Side-chain changes in a nanobody designed against antibiotic biosynthesis monooxygenase

The target was a bacterial antibiotic biosynthesis monooxygenase.

Target sequence: MISVVATITAREGGLPELLEHINDNLPSVRAEHGCIEYLPMVDAESGMAAQVNDSNVVIMLEKWETMEALHDHAIAPHMLDYREKVKDIVQSVSLKVLEPA

Starting nanobody (VHH), numbered sequentially along the chain: EVQLVESGGGLVKPGGSLRLSCAASGFPVSRYAMAWFRQAPGKEREFVSAIITEFFIYYADSVKGRFTISRDNAKNSLYLQMNSLRAEDTAVYYCAASQSGGGWYEPSKIDVWGQGTLVTVSS

All structures and effects on binding came from computational models of the complex, not from measurement.

1. The change Ser30→Trp, in the binder's CDR1, left predicted binding about the same. Serine had only grazed target Ile75 and Leu80, and the much larger tryptophan merely brushed Leu80. The added surface apparently found little to cover, and the starting design was retained.

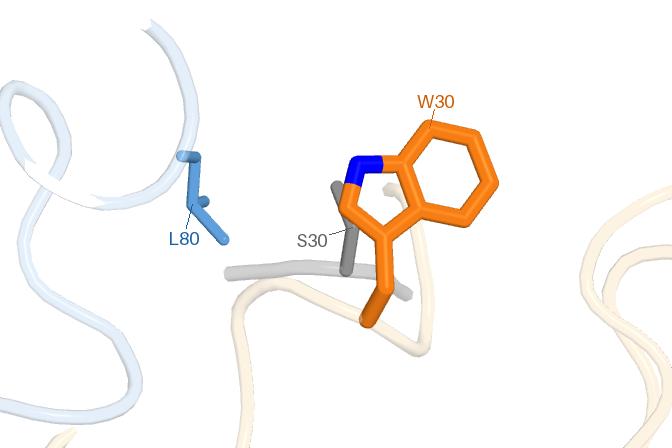
Binder Ser30→Trp beside target Leu80, with the old side chain in gray, the new one in orange and the target in blue. Dashes in these pictures mark polar contacts in a single prediction; the text follows the consensus of the predictions, so the two can differ.

2. Ser30→Tyr also performed on a par with the starting design in silico. Unlike serine or tryptophan, tyrosine packed against target Leu80, but this contact seemed to contribute little, and Ser30 stayed.

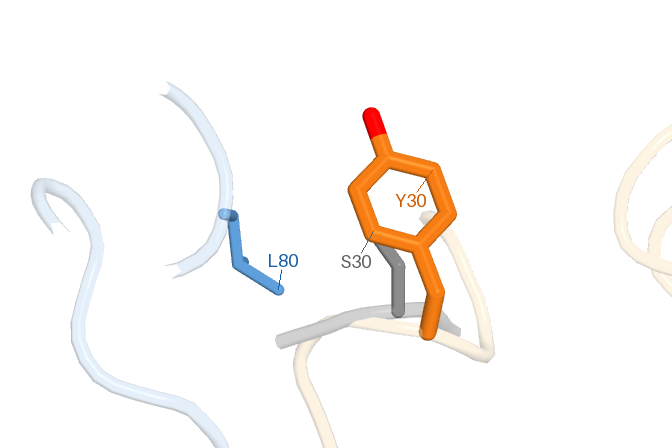
Binder Ser30→Tyr beside target Leu80.

3. Gly101→Asp, in CDR3, gave a poorer predicted binder. The glycine backbone had hydrogen-bonded to target His71 and Asp72, whereas the variant could not be placed on the target reliably. A side chain may have crowded this close approach to the helix, and a carboxylate may also have been repelled by target Glu68 and Asp72.

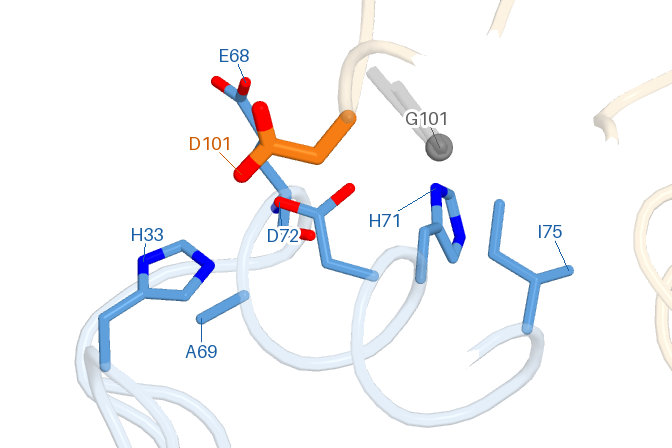
Binder Gly101→Asp, laid onto the earlier design's pose, among target residues including Glu68, His71, Asp72 and Ile75.

4. With Phe55→Arg in CDR2, the design underperformed in silico. The phenyl ring had rested on Val93 and Leu95 in a target strand, and the arginine variant had no dependable pose. These aliphatic side chains offer nothing to compensate a charge, so the patch probably needed a hydrophobic partner.

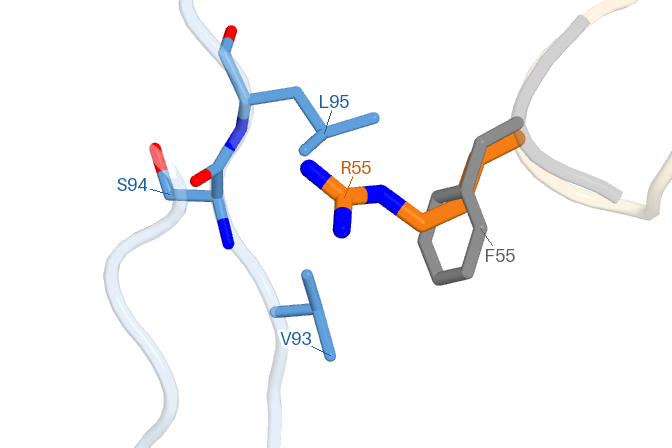
Binder Phe55→Arg, laid onto the earlier design's pose, with target Val93, Ser94 and Leu95.

5. The neighbouring change, Phe56→Leu, was expected to yield a weaker binder. Phenylalanine had packed against target Leu70, His71, Ala74 and Val97; with leucine, the binding geometry became uncertain. Since leucine is also nonpolar, the result suggested that the breadth and flat shape of the ring mattered beyond hydrophobicity alone.

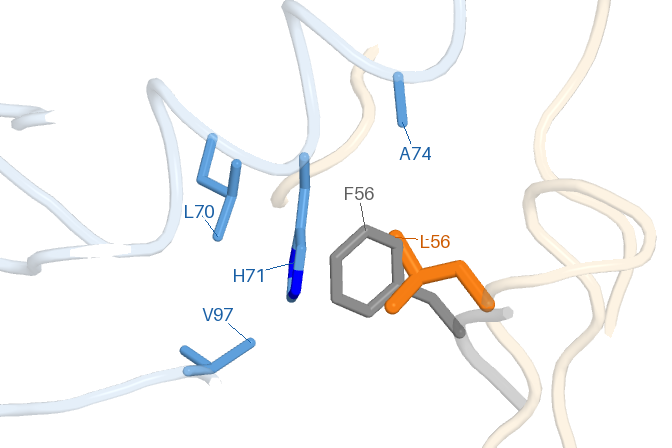
Binder Phe56→Leu with target Leu70, His71, Ala74 and Val97.

6. Gly101→Asn underperformed the starting design in silico. As with aspartate, the model gave no trustworthy pose in which to check the backbone hydrogen bonds to target His71 and Asp72. Asparagine is neutral, so charge repulsion could not explain both results. Limited space, or a backbone conformation best suited to glycine, was the likelier shared cause.

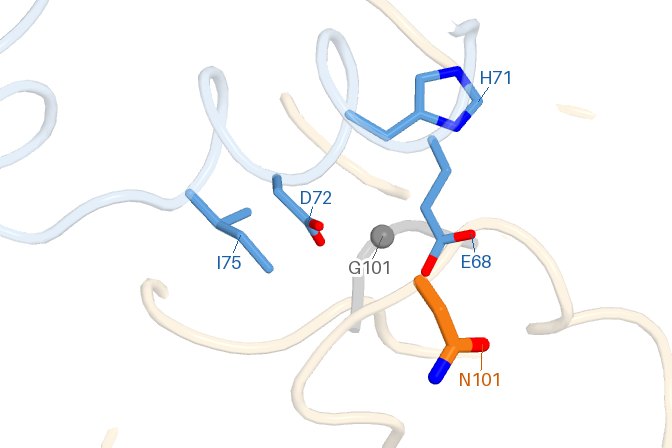
Binder Gly101→Asn, laid onto the earlier design's pose, with target Glu68, His71, Asp72 and Ile75.

7. Ile52→Leu, in CDR2, made no appreciable difference to predicted binding. Leucine kept the packing on target His71 and also reached Ile75, while binder Arg31 gained a salt bridge to target Asp81. The position seemed to accept either aliphatic isomer, although the contacts did not explain why the additions brought no benefit. The change was not kept.

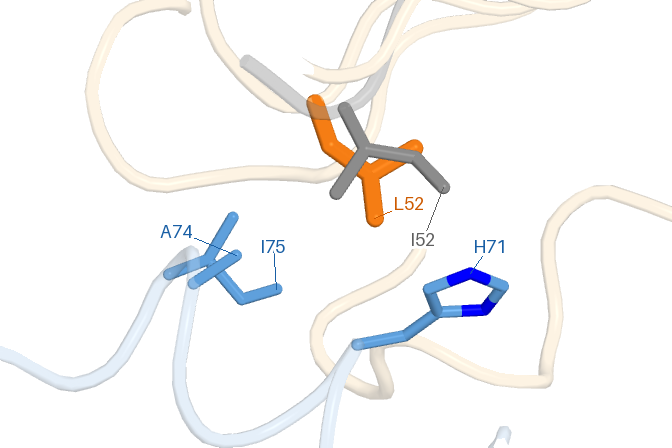
Binder Ile52→Leu with target His71, Ala74 and Ile75.

8. Lys109→Arg, in CDR3, produced a better predicted binder. Lysine had made no consistent contact with the target, but arginine formed a salt bridge with target Glu68, and binder Arg31 gained packing against target Pro77. Because the charge was unchanged, the advantage plausibly lay in the reach and hydrogen-bonding geometry of the guanidinium group. This variant became the best design so far.

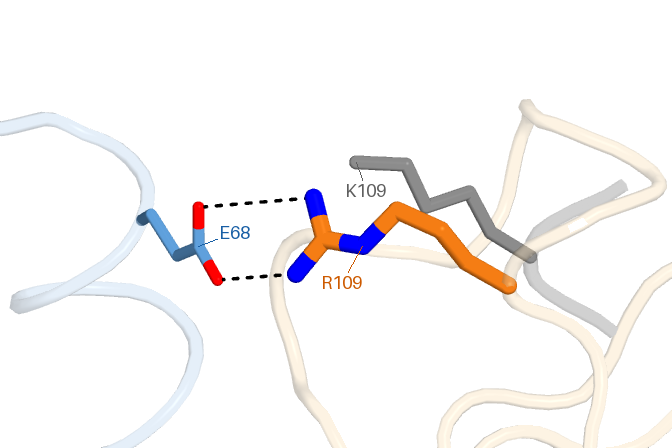
Binder Lys109→Arg with target Glu68.

9. Gln99→Arg, made in CDR3 of the Arg109 design, was expected to bind about as well as its parent. Both side chains only skimmed target Ile75, and the arginine found no acidic partner. Extra positive charge in this loop thus appeared insufficient by itself, and Gln99 was retained.

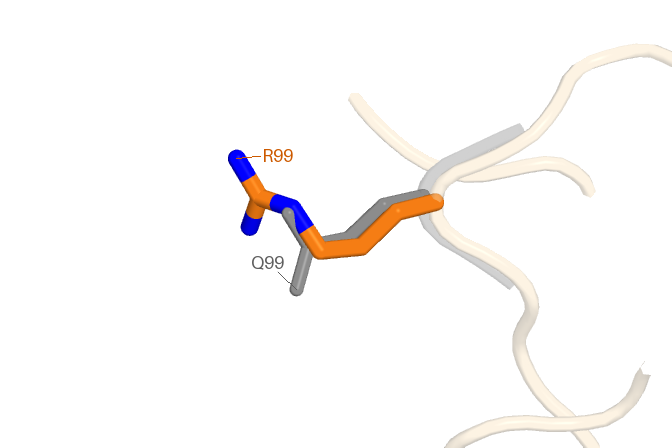
Binder Gln99→Arg, with no target residue near enough to be drawn.

10. The Trp104→His variant, also in CDR3, underperformed the best design so far in silico. Histidine still packed against target His71, and binder Gly102 gained a backbone hydrogen bond to target Asp72. However, binder Ser100 lost its hydrogen bond to target Glu68, and binder Arg31 lost its packing on target Pro77. The smaller ring may have supported the loop less well than the indole.

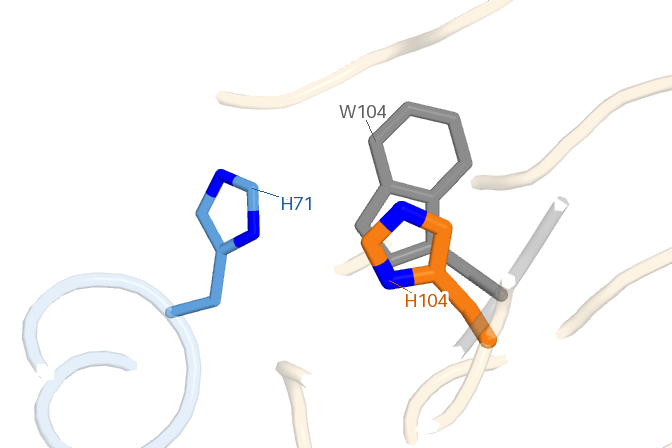
Binder Trp104→His with target His71.

11. Gly102→Leu made a far poorer predicted binder. Glycine had lain in light contact with target Glu68, His71 and Asp72, and the leucine variant had no well-defined placement. A bulky nonpolar group probably fitted badly so near the helix, where it could have displaced water from the carboxylates without offering hydrogen bonds in return.

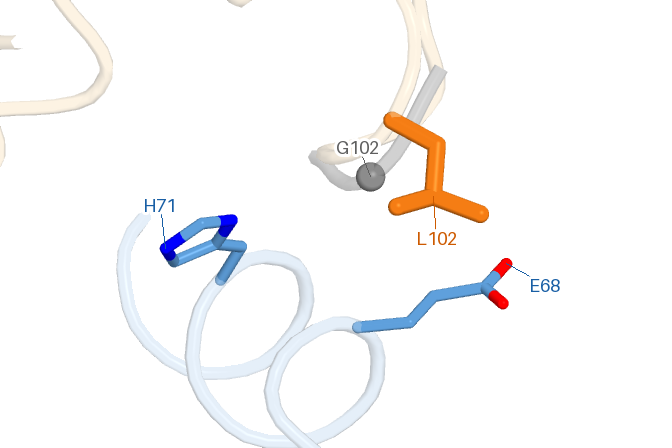
Binder Gly102→Leu with target Glu68 and His71.

12. After Ala33→Asp in CDR1, the nanobody was expected to be a much weaker binder. Alanine had made only glancing contact with target Ile75, and the variant complex could not be modelled with confidence. So slight a contact did not account for the size of the loss. A charge beside nonpolar Ile75, or a disturbance of the binder's own loop packing, may have been responsible.

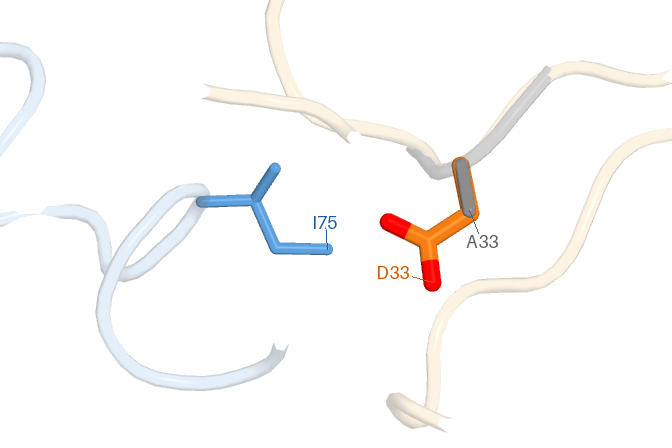
Binder Ala33→Asp, laid onto the earlier design's pose, with target Ile75.

13. Trp104→Asn was a poorer predicted binder than the Arg109 design. Tryptophan's packing on target His71 disappeared, and asparagine made no lasting contact in its place. A new salt bridge between binder Arg31 and target Asp81 did not make up the difference. Together with step 10, this suggested that a large aromatic side chain suited the position better than a smaller polar one.

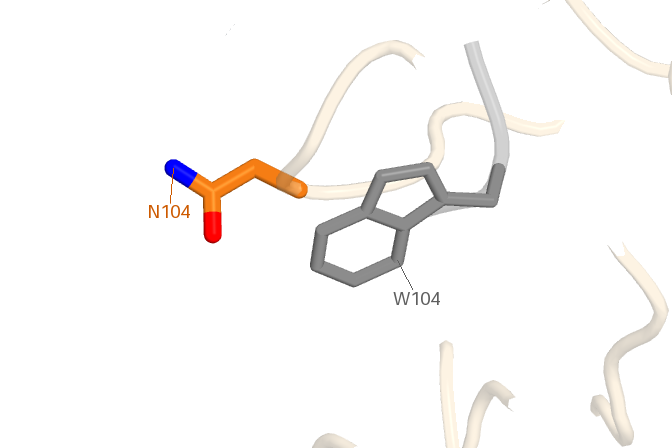
Binder Trp104→Asn, with the old binder laid onto the new pose and no target residue near enough to be drawn.

14. Ser100→Arg outperformed the best design so far in silico by a wide margin. Serine had hydrogen-bonded to target Glu68, whereas arginine formed salt bridges with Glu68 and Asp72 and packed against the latter. Elsewhere, binder Arg31 paired with target Asp81, binder Ile52 packed on target Ile75, and the binder's Gly102 backbone hydrogen-bonded to target Asp72. Binder Arg31 left target Pro77, and binder Gly101 lost its backbone bond to target His71. The contrast with step 9 suggested that positive charge helped when it could reach the acidic residues directly. Arg100 was carried forward with Arg109.

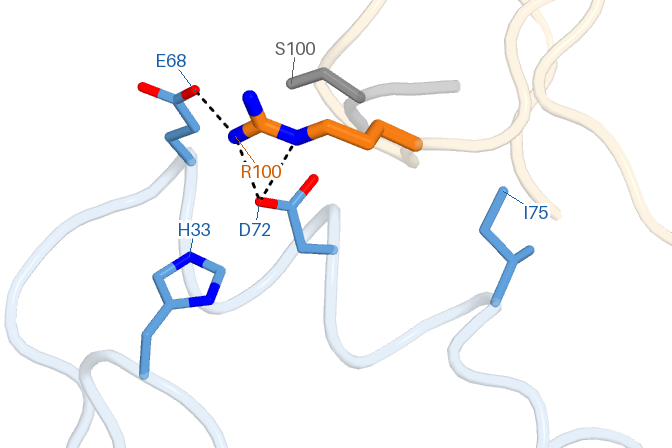
Binder Ser100→Arg with target His33, Glu68, Asp72 and Ile75.

15. Arg109→Tyr was expected to give a far weaker binder. The salt bridge to target Glu68 was lost, and the neutral tyrosine scarcely reached that residue. Although binder Arg100 also engaged Glu68, it apparently had not made Arg109 redundant.

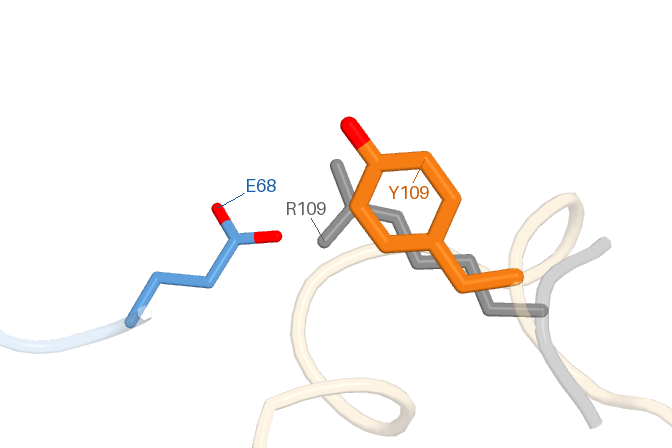
Binder Arg109→Tyr with target Glu68.

16. With Gln99→Trp, the design underperformed in silico. Like glutamine, tryptophan only brushed target Ile75. Binder Trp104 gained a hydrogen bond to target His71, but binder Ile52 lost its packing on target Ile75. Since flexible arginine had been tolerated here in an earlier design, the rigid indole may have displaced its neighbours, though its own contacts did not explain the loss.

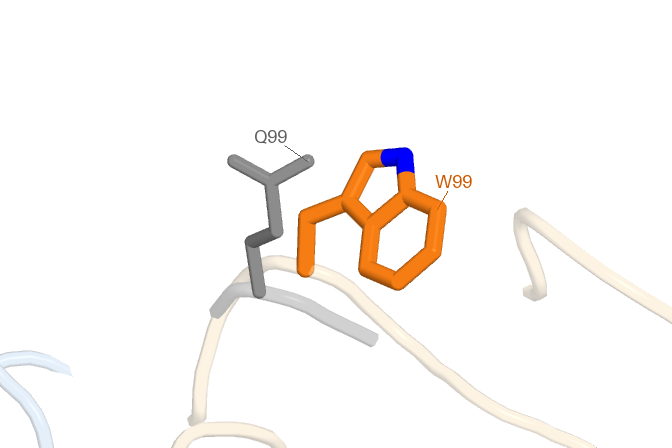
Binder Gln99→Trp, with no target residue near enough to be drawn.

17. Arg100→Pro resulted in a much poorer predicted binder. It removed the side chain that had bridged target Glu68 and Asp72, and no reliable pose emerged. Proline also restricts the backbone and lacks an amide hydrogen, so it may have distorted the adjoining stretch of CDR3 that bonded to Asp72.

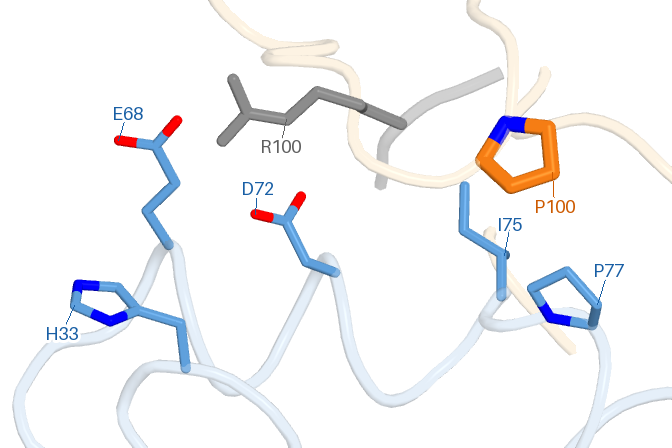
Binder Arg100→Pro with target His33, Glu68, Asp72, Ile75 and Pro77.

18. Gly102→Ser outperformed the best design so far in silico. Serine preserved the backbone hydrogen bond to target Asp72, added a side-chain bond to the same residue and packed against target Glu68. Binder Tyr105 also gained a hydrogen bond to the backbone of target Glu68. Where leucine had fared badly, a small hydroxyl-bearing side chain seemed to suit both the space and the acidic surroundings. The change was kept.

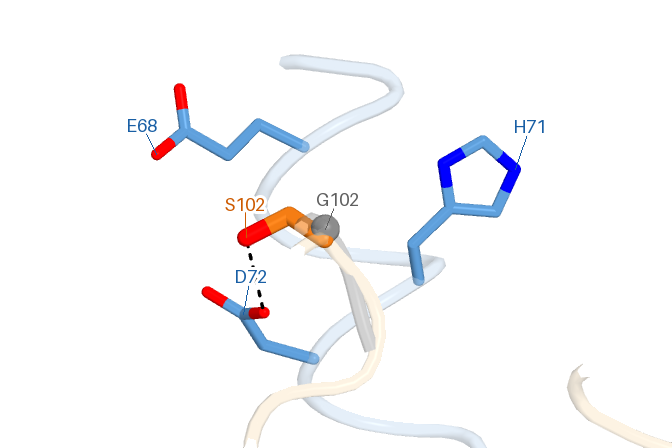
Binder Gly102→Ser with target Glu68, His71 and Asp72.

The best design overall combined Ser100→Arg, Gly102→Ser and Lys109→Arg, all in CDR3. It was a far better predicted binder than the starting design, and its interface was modelled with confidence.

Final sequence: EVQLVESGGGLVKPGGSLRLSCAASGFPVSRYAMAWFRQAPGKEREFVSAIITEFFIYYADSVKGRFTISRDNAKNSLYLQMNSLRAEDTAVYYCAASQRGSGWYEPSRIDVWGQGTLVTVSS

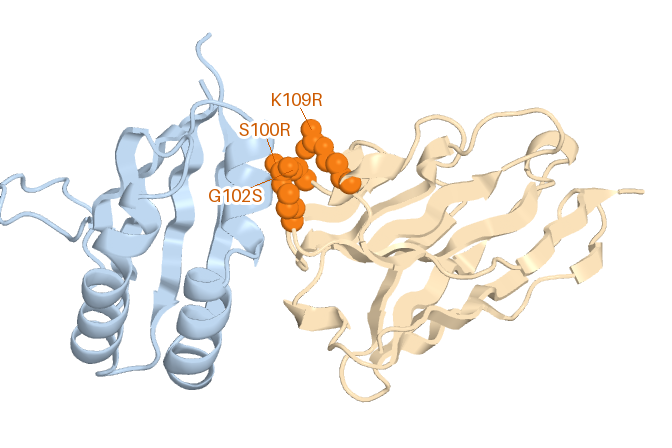
The whole final complex, with the target in pale blue, the binder in pale orange and the side chains that differ from the start as orange spheres.

The predictions favoured a binder that met the target's acidic helical residues with well-placed positive charges and hydrogen-bond donors. Binder Arg100 engaged target Glu68 and Asp72, and binder Arg109 engaged Glu68 where lysine and tyrosine had formed no salt bridge. The same loop did best with glycine at 101 and a small polar serine at 102, both bonding to target Asp72 through the backbone. Binder Tyr105, never varied, added packing and hydrogen bonds at target Glu68 and His71. Tryptophan was preferred at 104, although it was not among the final design's main contacts and may have served partly to support the loop.

The adjoining surface favoured hydrophobic and aromatic side chains from CDR2: Phe55 on target Val93 and Leu95, Phe56 on target Leu70, His71 and Ala74, and isoleucine or leucine at 52 on target His71 and Ile75. Binder Thr53 lay on target Ala74, binder Tyr58 engaged target His71, and binder Arg31 spanned target Leu80 and Asp81, but no alternatives were tested at these positions.

In the models, large aromatics at binder position 30 and added charge at 99 brought no benefit. The predictions disfavoured aspartate at 33, arginine at 55, loss of the ring at 56, tryptophan at 99, proline at 100, aspartate or asparagine at 101, nonpolar bulk at 102, smaller polar residues at 104 and loss of the arginine at 109.